Interviewer: Which surface does this nanobody cover on its target, a DUF402 domain-containing protein from Saccharopolyspora?

Target: MEIVDIIGSQCRQPSGAVSRLDLCRVQSWGLAMERPSPEAPEQETEVIWLLPDLGLRLLRHRPRRRHSRPGPTVFTAARIESDAHSWTATDLLLGLEIGDDGPARIARAEQFAAAVESGALLQREADFALQTIHRTLGEITAHRDVRQWLAHRGIFDPW

Starting nanobody, numbered sequentially: QVQLVESGGGSVQAGGSLRLSCAASGYTLSDYAMAWFRQAPGKGDERVAVISSREGFINYADSVKGRFTISQDNAKNTVYLQMNSLKPEDTALYYCASWSEDNVFWDIDNWGQGTQVTVSS

This is the structural model for those sequences.
């Protein structure tokens, strides 16, 4: 479970690691966050959006240098809960990776299947994740690209 | 070919004002969101102000809010940054950037070369 402290602008990852957020803003559509990439903090920013109405956590790597290309958009099915002080996102494993020009790919299907088999994911959680990713893929496919789909839903953060 | 050209930089004493211009060519500004960035010596890039015509949206960094004003003249294909009450910490290379209005991720398509602003005590 990932825990975001809105007032402290901090995020506790499932590993227990705490990272300071460069941006943490509650929006009408969810929560927008940015932090230095753990693996390449001087080269990339992690852009993380929690989308509770869609049941999705969005992750994207934005380059810090001009002329570098952004990374793919990764959606993960998530159970997202919030109150005035904190947001939580429970990772349901199943995801969808989308590049600018390439086809969409299902992410972490093996891990998802193993978690269902072992009982680490409850049947209701697995059903929610499958329905969420299926709906998400269908909606993105109905639009020109992931950016057009998000813009159509009013999901953006110019900052 | 899309080009962004900044002008209006220079030296000014603290408390002074400057107006930066970013002229766009090769596309219609109303189809794009525009932003001003600055790079101070020894620091990373800072997003200073953004304007999006389609979303009707303007936003500022906290460090400049109330002192800087971004505006757009679509007839001239130009974005402005009016900088008032300048402080020495506003000293930086200022450059503009643009991206398609449907780019919700702010994936910058075009960059200007920049114009230097120097604020002395």
């Amino acid at each position: 479970m990932e825990i975001v402290d809105i007032i402290g602008s901090q995020c506790r990852q499932p590993s227990g690691a705490v990272s300071r957020l460069d941006l943490c803003r509650v929006q009408s559509w969810g929560l927008a966050m940015e932090r230095p990439s753990p693996e390449a903090p001087e080269q990339e920013t992690e852009v993380i959006w929690l989308l509770p109405d869609l049941g999705l956590r969005l992750l994207r790597h934005r380059p810090r240098r001009r002329h570098s290309r952004p990374g793919p958009t990764v959606f993960t099915a998530a159970r997202i809960e919030s109150d005035a002080h904190s947001w939580t996102a429970t990772d349901l494993l199943l995801g969808l990776e989308i590049g600018d020009d390439g086809p969409a790919r299902i992410a972490r299907a093996e891990q998802f299947a193993a978690a269902v088999e072992s009982g680490a994911l409850l049947q209701r959680e697995a059903d929610f994740a499958l329905q969420t990713i299926h709906r998400t893929l269908g909606e993105i496919t109905a639009h020109r690209d992931v950016r057009q789909w998000l813009a159509h839903r009013g999901i953006f953060d110019p900052w | 070919q899309v080009q962004l050209v900044e002008s209006g930089g220079g030296s000014v004493q603290a408390g002074g004002s400057l107006r930066l211009s970013c002229a766009a060519s090769g596309y219609t500004l109303s189809d794009y969101a525009m932003a001003w960035f600055r790079q101070a010596p020894g620091k990373g890039d800072e997003r200073v102000a953004v304007i999006s015509s389609r979303e009707g949206f303007i936003n500022y960094a906290d460090s400049v809010k109330g002192r800087f004003t971004i505006s757009q003249d679509n007839a001239k294909n130009t974005v402005y940054l009016q900088m008032n009450s300048l402080k020495p910490e506003d000293t930086a290379l200022y450059y503009c950037a643009s991206w398609s209005e449907d780019n919700v991720f702010w994936d910058i398509d075009n960059w200007g070369q920049g114009t230097q602003v120097t604020v002395s005590s």

Designer: Its CDR3 loop covers a hydrophobic patch around target Trp49, Leu58 and Leu150, bordered by Arg60 and Arg147. CDR2 lies against the target's tail, Phe156 to Trp159. All structures and binding effects here are computed rather than measured, and may be mistaken.

Interviewer: What does the binder swap Trp106Leu do?

Designer: This CDR3 tryptophan rests against target Asp157, Pro158 and Trp159, hydrogen-bonding to Asp157's backbone. The swap is predicted to improve binding greatly, making this the current lead. Leucine still touches Asp157 and Trp159, while binder framework residues Gly44 and Asp45 gain backbone hydrogen bonds to target Glu42 and Arg64. Perhaps the nanobody settles differently.

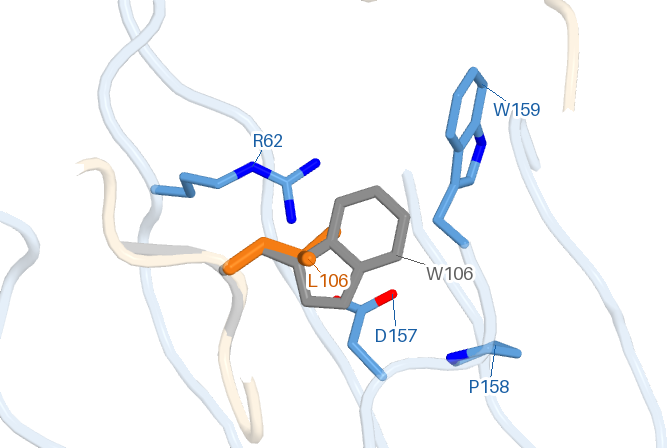
Trp106Leu beside target Asp157 and Trp159, with the old side chain gray, the new orange and target residues blue. In every panel, a dashed line is a polar contact in that particular model; the discussion ignores those that don't recur across predictions.

Interviewer: And Phe105Tyr with Leu106Val?

Designer: Binder Phe105 sits among target Trp49, Leu58, Arg60, Arg147 and Leu150, and Leu106 meets the tail. This candidate is far inferior by the score, with no reliable placement. Burying a hydroxyl may be costly, though valine could also be responsible.

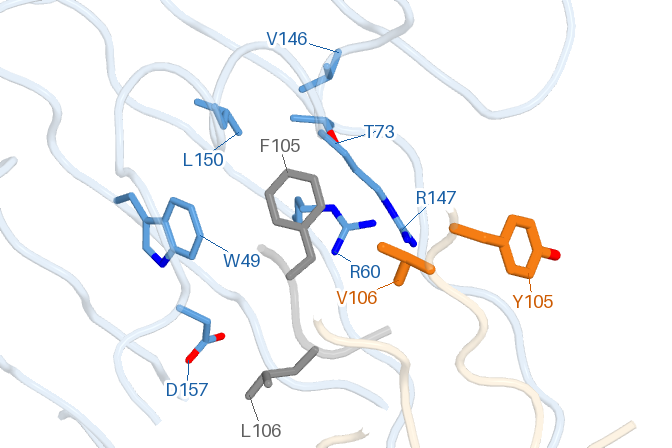
Phe105Tyr and Leu106Val laid onto the earlier pose, near target Trp49 and Asp157.

Interviewer: What about Asn103Arg, Leu106Gly and Asp107Gly?

Designer: In CDR3, Asn103 grazes the target's tail, Leu106 leans on it, and Asp107 forms salt bridges with target Arg60 and Arg147. Together the swaps are predicted to impair binding severely. No dependable pose emerges; the glycines remove packing and charge, and may loosen the loop.

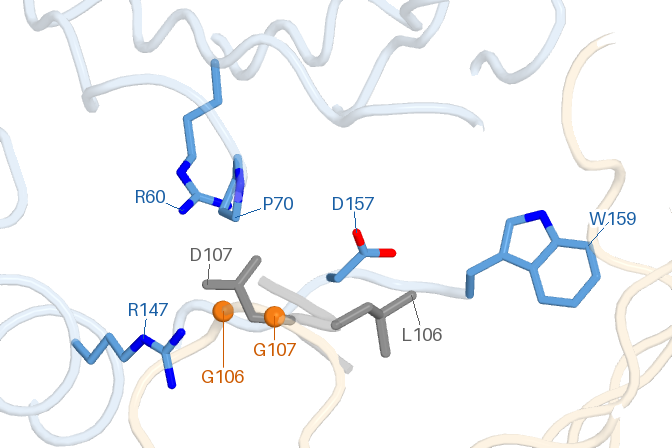
Asp107Gly and Leu106Gly on the earlier pose, near target Arg60, Arg147 and Trp159.

Interviewer: How do Arg54Tyr, Val104Ile and Leu106Phe fare?

Designer: Binder Arg54, in CDR2, touches target Phe156, and Leu106 also meets the tail. Binder Val104 nestles among target Trp49, Arg147, Leu150, Ala151 and Phe156. By the score, the result is far inferior. Its placement is uncertain, so crowding is only a guess.

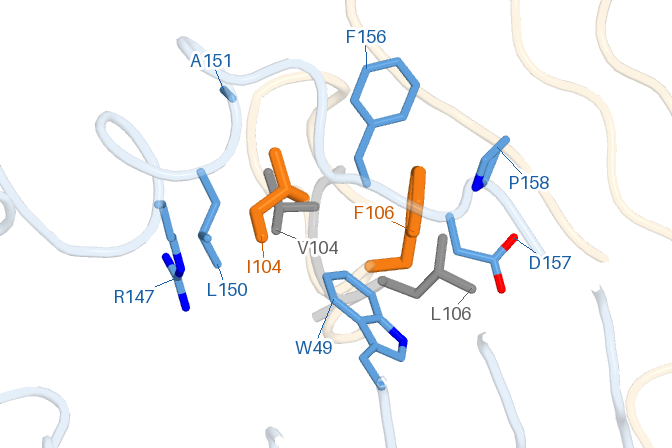
Val104Ile and Leu106Phe near target Leu150, Phe156 and Asp157.

Interviewer: Asn59Trp with Asp107Ile?

Designer: CDR2's Asn59 lies against target Trp159, while binder Asp107 pairs with the target arginines. These swaps are predicted to impair binding sharply, leaving no trustworthy pose. Isoleucine cannot form salt bridges, a plausible cause, though tryptophan's bulk may contribute.

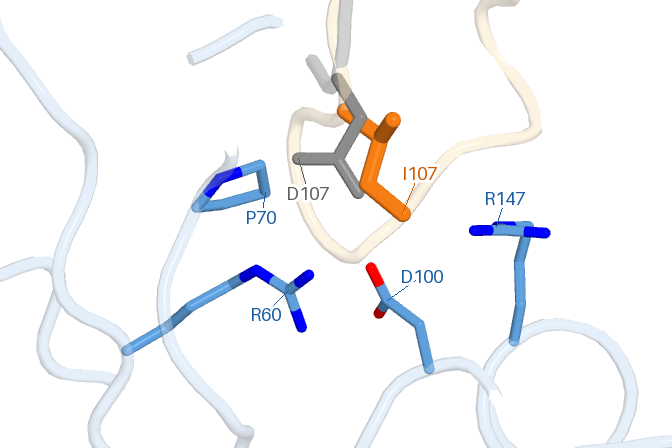
Asp107Ile near target Arg60, Pro70 and Arg147.

Interviewer: What happens with Val50Ile, Arg54Tyr and Asn59Leu, all in CDR2?

Designer: Val50 and Asn59 touch target Trp159, and Arg54 touches target Phe156. The candidate is far inferior by the score and cannot be placed with confidence. Extra hydrophobic bulk apparently does not guarantee a fit against these rings.

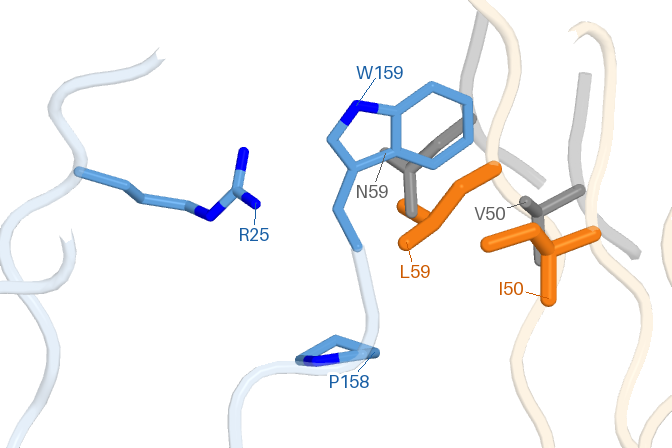
Asn59Leu and Val50Ile near target Pro158 and Trp159.

Interviewer: And Asn59Asp, Asn103Asp and Val104Ile?

Designer: Both asparagines meet the target's tail, Asn103 only lightly, and the valine occupies the hydrophobic patch. The combination is predicted to impair binding greatly. Yet binder Asp59 and Asp103 gain salt bridges to target Arg25 and Arg147 respectively, and isoleucine keeps valine's partners. The contacts do not explain the loss.

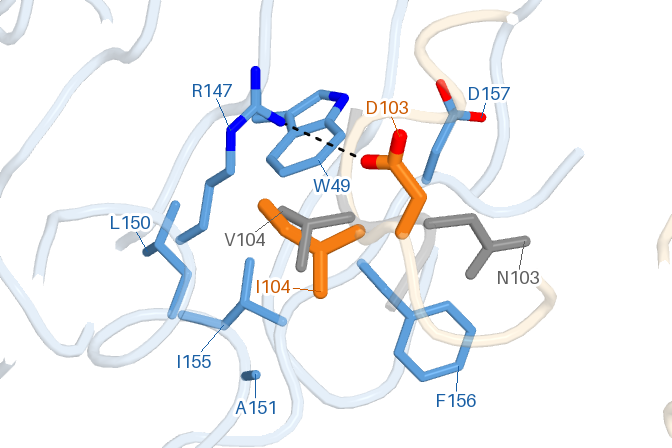
Val104Ile and Asn103Asp near target Arg147, Leu150 and Phe156.

Interviewer: What of Glu55Arg with Glu101Pro?

Designer: Neither glutamate, in CDR2 and CDR3 respectively, touches the target consistently. This candidate is superior by the score and becomes the current lead. Both new residues brush target Phe156, which binder Arg54 releases, and binder Val104 gains target Ile155. Removing negative charge near target Asp157 might help, as might proline stiffening the loop.

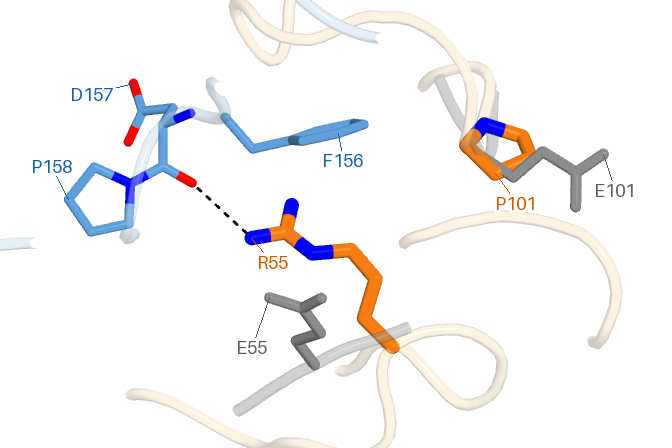
Glu55Arg and Glu101Pro near target Phe156 and Asp157.

Interviewer: How about Phe57Tyr, Leu106Trp and Ile108Val?

Designer: CDR2's Phe57 touches target Trp159, Leu106 touches target Asp157 and Trp159, and CDR3's Ile108 has no steady partner. The set is predicted to improve binding, so all three join the current lead. Tyrosine adds hydrogen bonds to the backbone of target Pro158 and Trp159, the restored tryptophan keeps leucine's partners, and valine stays uninvolved. Those bonds may explain the gain, but no swap is isolated.

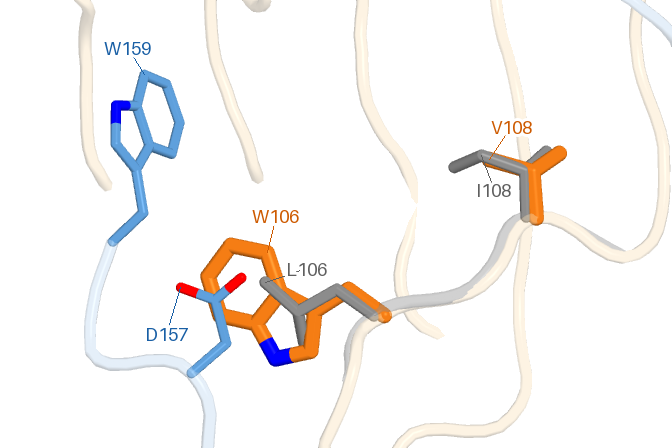
Leu106Trp and Ile108Val with target Asp157 and Trp159.

Interviewer: Tyr57Trp with Phe105Trp?

Designer: The tyrosine bonds to the target's tail, and the phenylalanine fills the hydrophobic patch. By the score, this pair is inferior. Binder Trp57 loses the hydrogen bond to target Pro158, while Trp105 adds target Thr73. The lost bond or a tighter squeeze may outweigh the added contact.

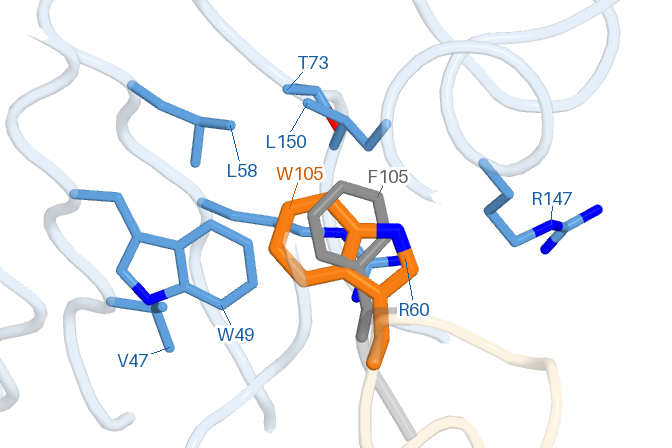
Phe105Trp among target Trp49, Leu58 and Thr73.

Interviewer: What follows from Phe105Val and Asp107Arg?

Designer: The old residues cover the patch and pair with its arginines. Replacing them is predicted to impair binding heavily, and no convincing pose appears. Valine probably underfills the site, while arginine would face like charges.

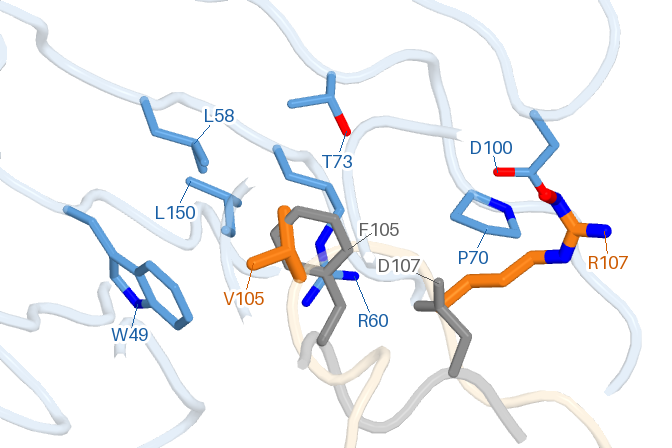
Phe105Val and Asp107Arg near target Trp49, Leu58 and Arg60.

Interviewer: And Val104Leu, Trp106His and Asp107Gln?

Designer: Val104 touches target Leu150, Ala151, Ile155 and Phe156, Trp106 lies on the tail, and Asp107 holds the salt bridges. The candidate comes out far inferior by the score. Its pose is unresolved; altered packing and lost charge are both plausible causes.

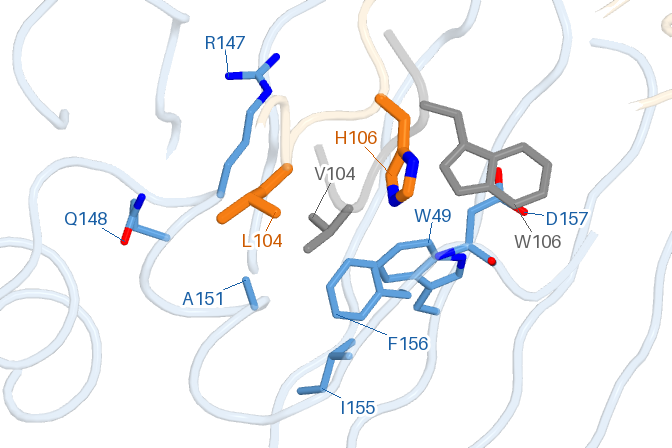
Val104Leu and Trp106His overlaid on the earlier pose, near target Ala151, Phe156 and Asp157.

Interviewer: Arg55Trp together with Val104Ile?

Designer: Both old residues contact target Phe156, and valine also bonds backbone to backbone with target Asp157. The swaps are predicted to impair binding strongly, with no reliable arrangement. Valine's niche may be too tight for isoleucine, although tryptophan could be the problem.

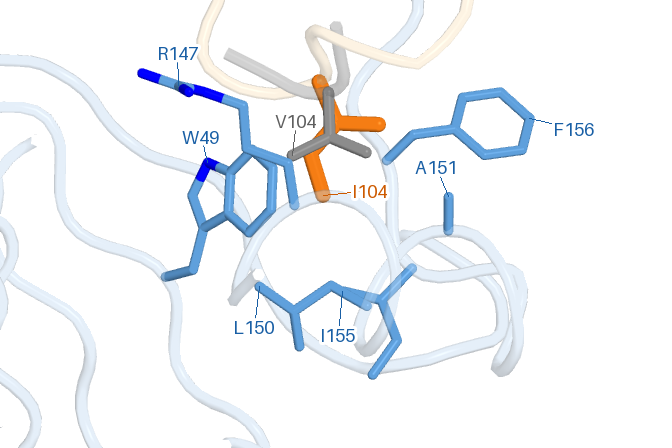
Val104Ile near target Leu150, Ala151 and Ile155.

Interviewer: What does Val50Trp do alone?

Designer: The valine rests against target Trp159. Its replacement is inferior by the score. Tryptophan gains a hydrogen bond to that residue's backbone, but binder Tyr57 loses its bonds to the tail, and binder Arg47 its salt bridge to target Asp157. The large ring seems to displace its neighbours.

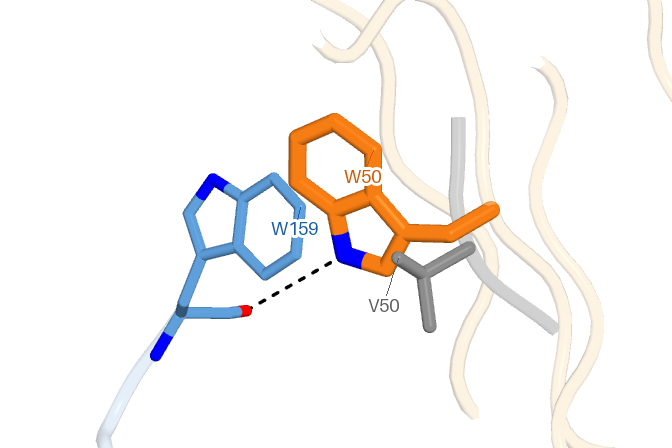
Val50Trp beside target Trp159.

Interviewer: How do Tyr57His, Val104Leu and Asp107Asn compare?

Designer: The old residues engage the target's tail backbone, hydrophobic patch and arginines, respectively. This set is predicted to impair binding greatly. Histidine only skims the tail, leucine loses the backbone bond to target Asp157, and asparagine touches target Pro70 without salt bridges. Binder Asn59 shifts its hydrogen bond from target Trp159 to Arg25, and binder Asp45 pairs with target Arg62, apparently without compensating.

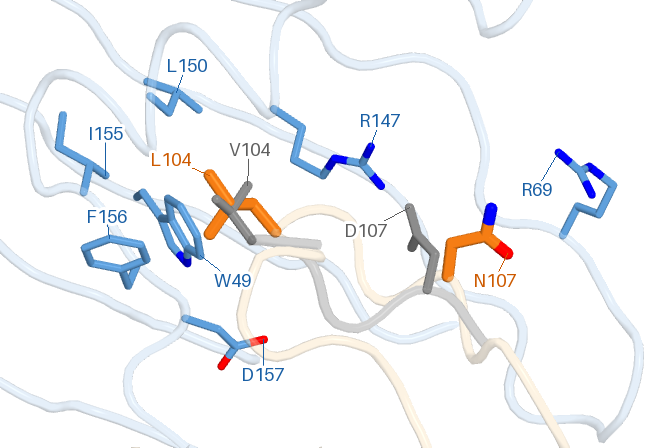
Val104Leu and Asp107Asn near target Trp49, Arg147 and Asp157.

Interviewer: And Asn103Asp with Phe105Asp?

Designer: The asparagine grazes target Arg147, and the phenylalanine sits in the patch. By the score, this candidate is far inferior, and it lacks a credible pose. Despite nearby arginines, a carboxylate probably cannot replace a ring against hydrophobic residues.

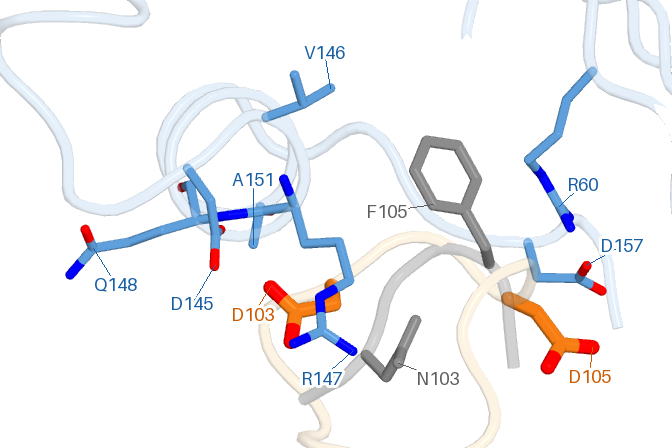
Phe105Asp and Asn103Asp near target Arg60 and Arg147.

Interviewer: Which design is best overall?

Designer: The one carrying Glu55Arg, Phe57Tyr, Glu101Pro and Ile108Val, with Trp106 restored. It is far superior to the start by the score, and its interface is confidently predicted.

Final sequence: QVQLVESGGGSVQAGGSLRLSCAASGYTLSDYAMAWFRQAPGKGDERVAVISSRRGYINYADSVKGRFTISQDNAKNTVYLQMNSLKPEDTALYYCASWSPDNVFWDVDNWGQGTQVTVSS

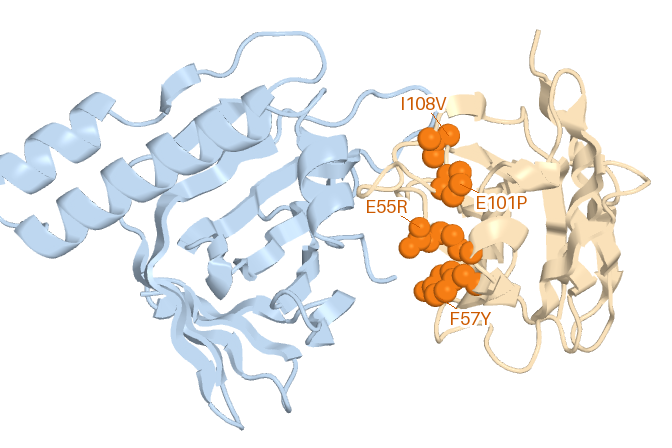
The final complex, target pale blue and binder pale orange, with side chains differing from the start as orange spheres.

Interviewer: So what does this target want from a binder?

Designer: In CDR3, the predictions favor compact Val104 and aromatic Phe105 on the hydrophobic patch, acidic Asp107 facing target Arg60 and Arg147, and leucine or tryptophan at 106. Along the target's tail, they favor small Val50, hydrogen-bonding Tyr57 and Asn59, and Arg55 with Pro101 over glutamates. The framework contributes too, through Arg47's salt bridges to target Glu34 and Asp157, and backbone bonds to target Glu42, Arg64 and Arg66.

They disfavor enlarging binder positions 50, 104 or 105, shrinking 105, or removing the charge at 107, though most of that evidence comes from combined swaps. They favor preserving this network over adding contacts at its expense.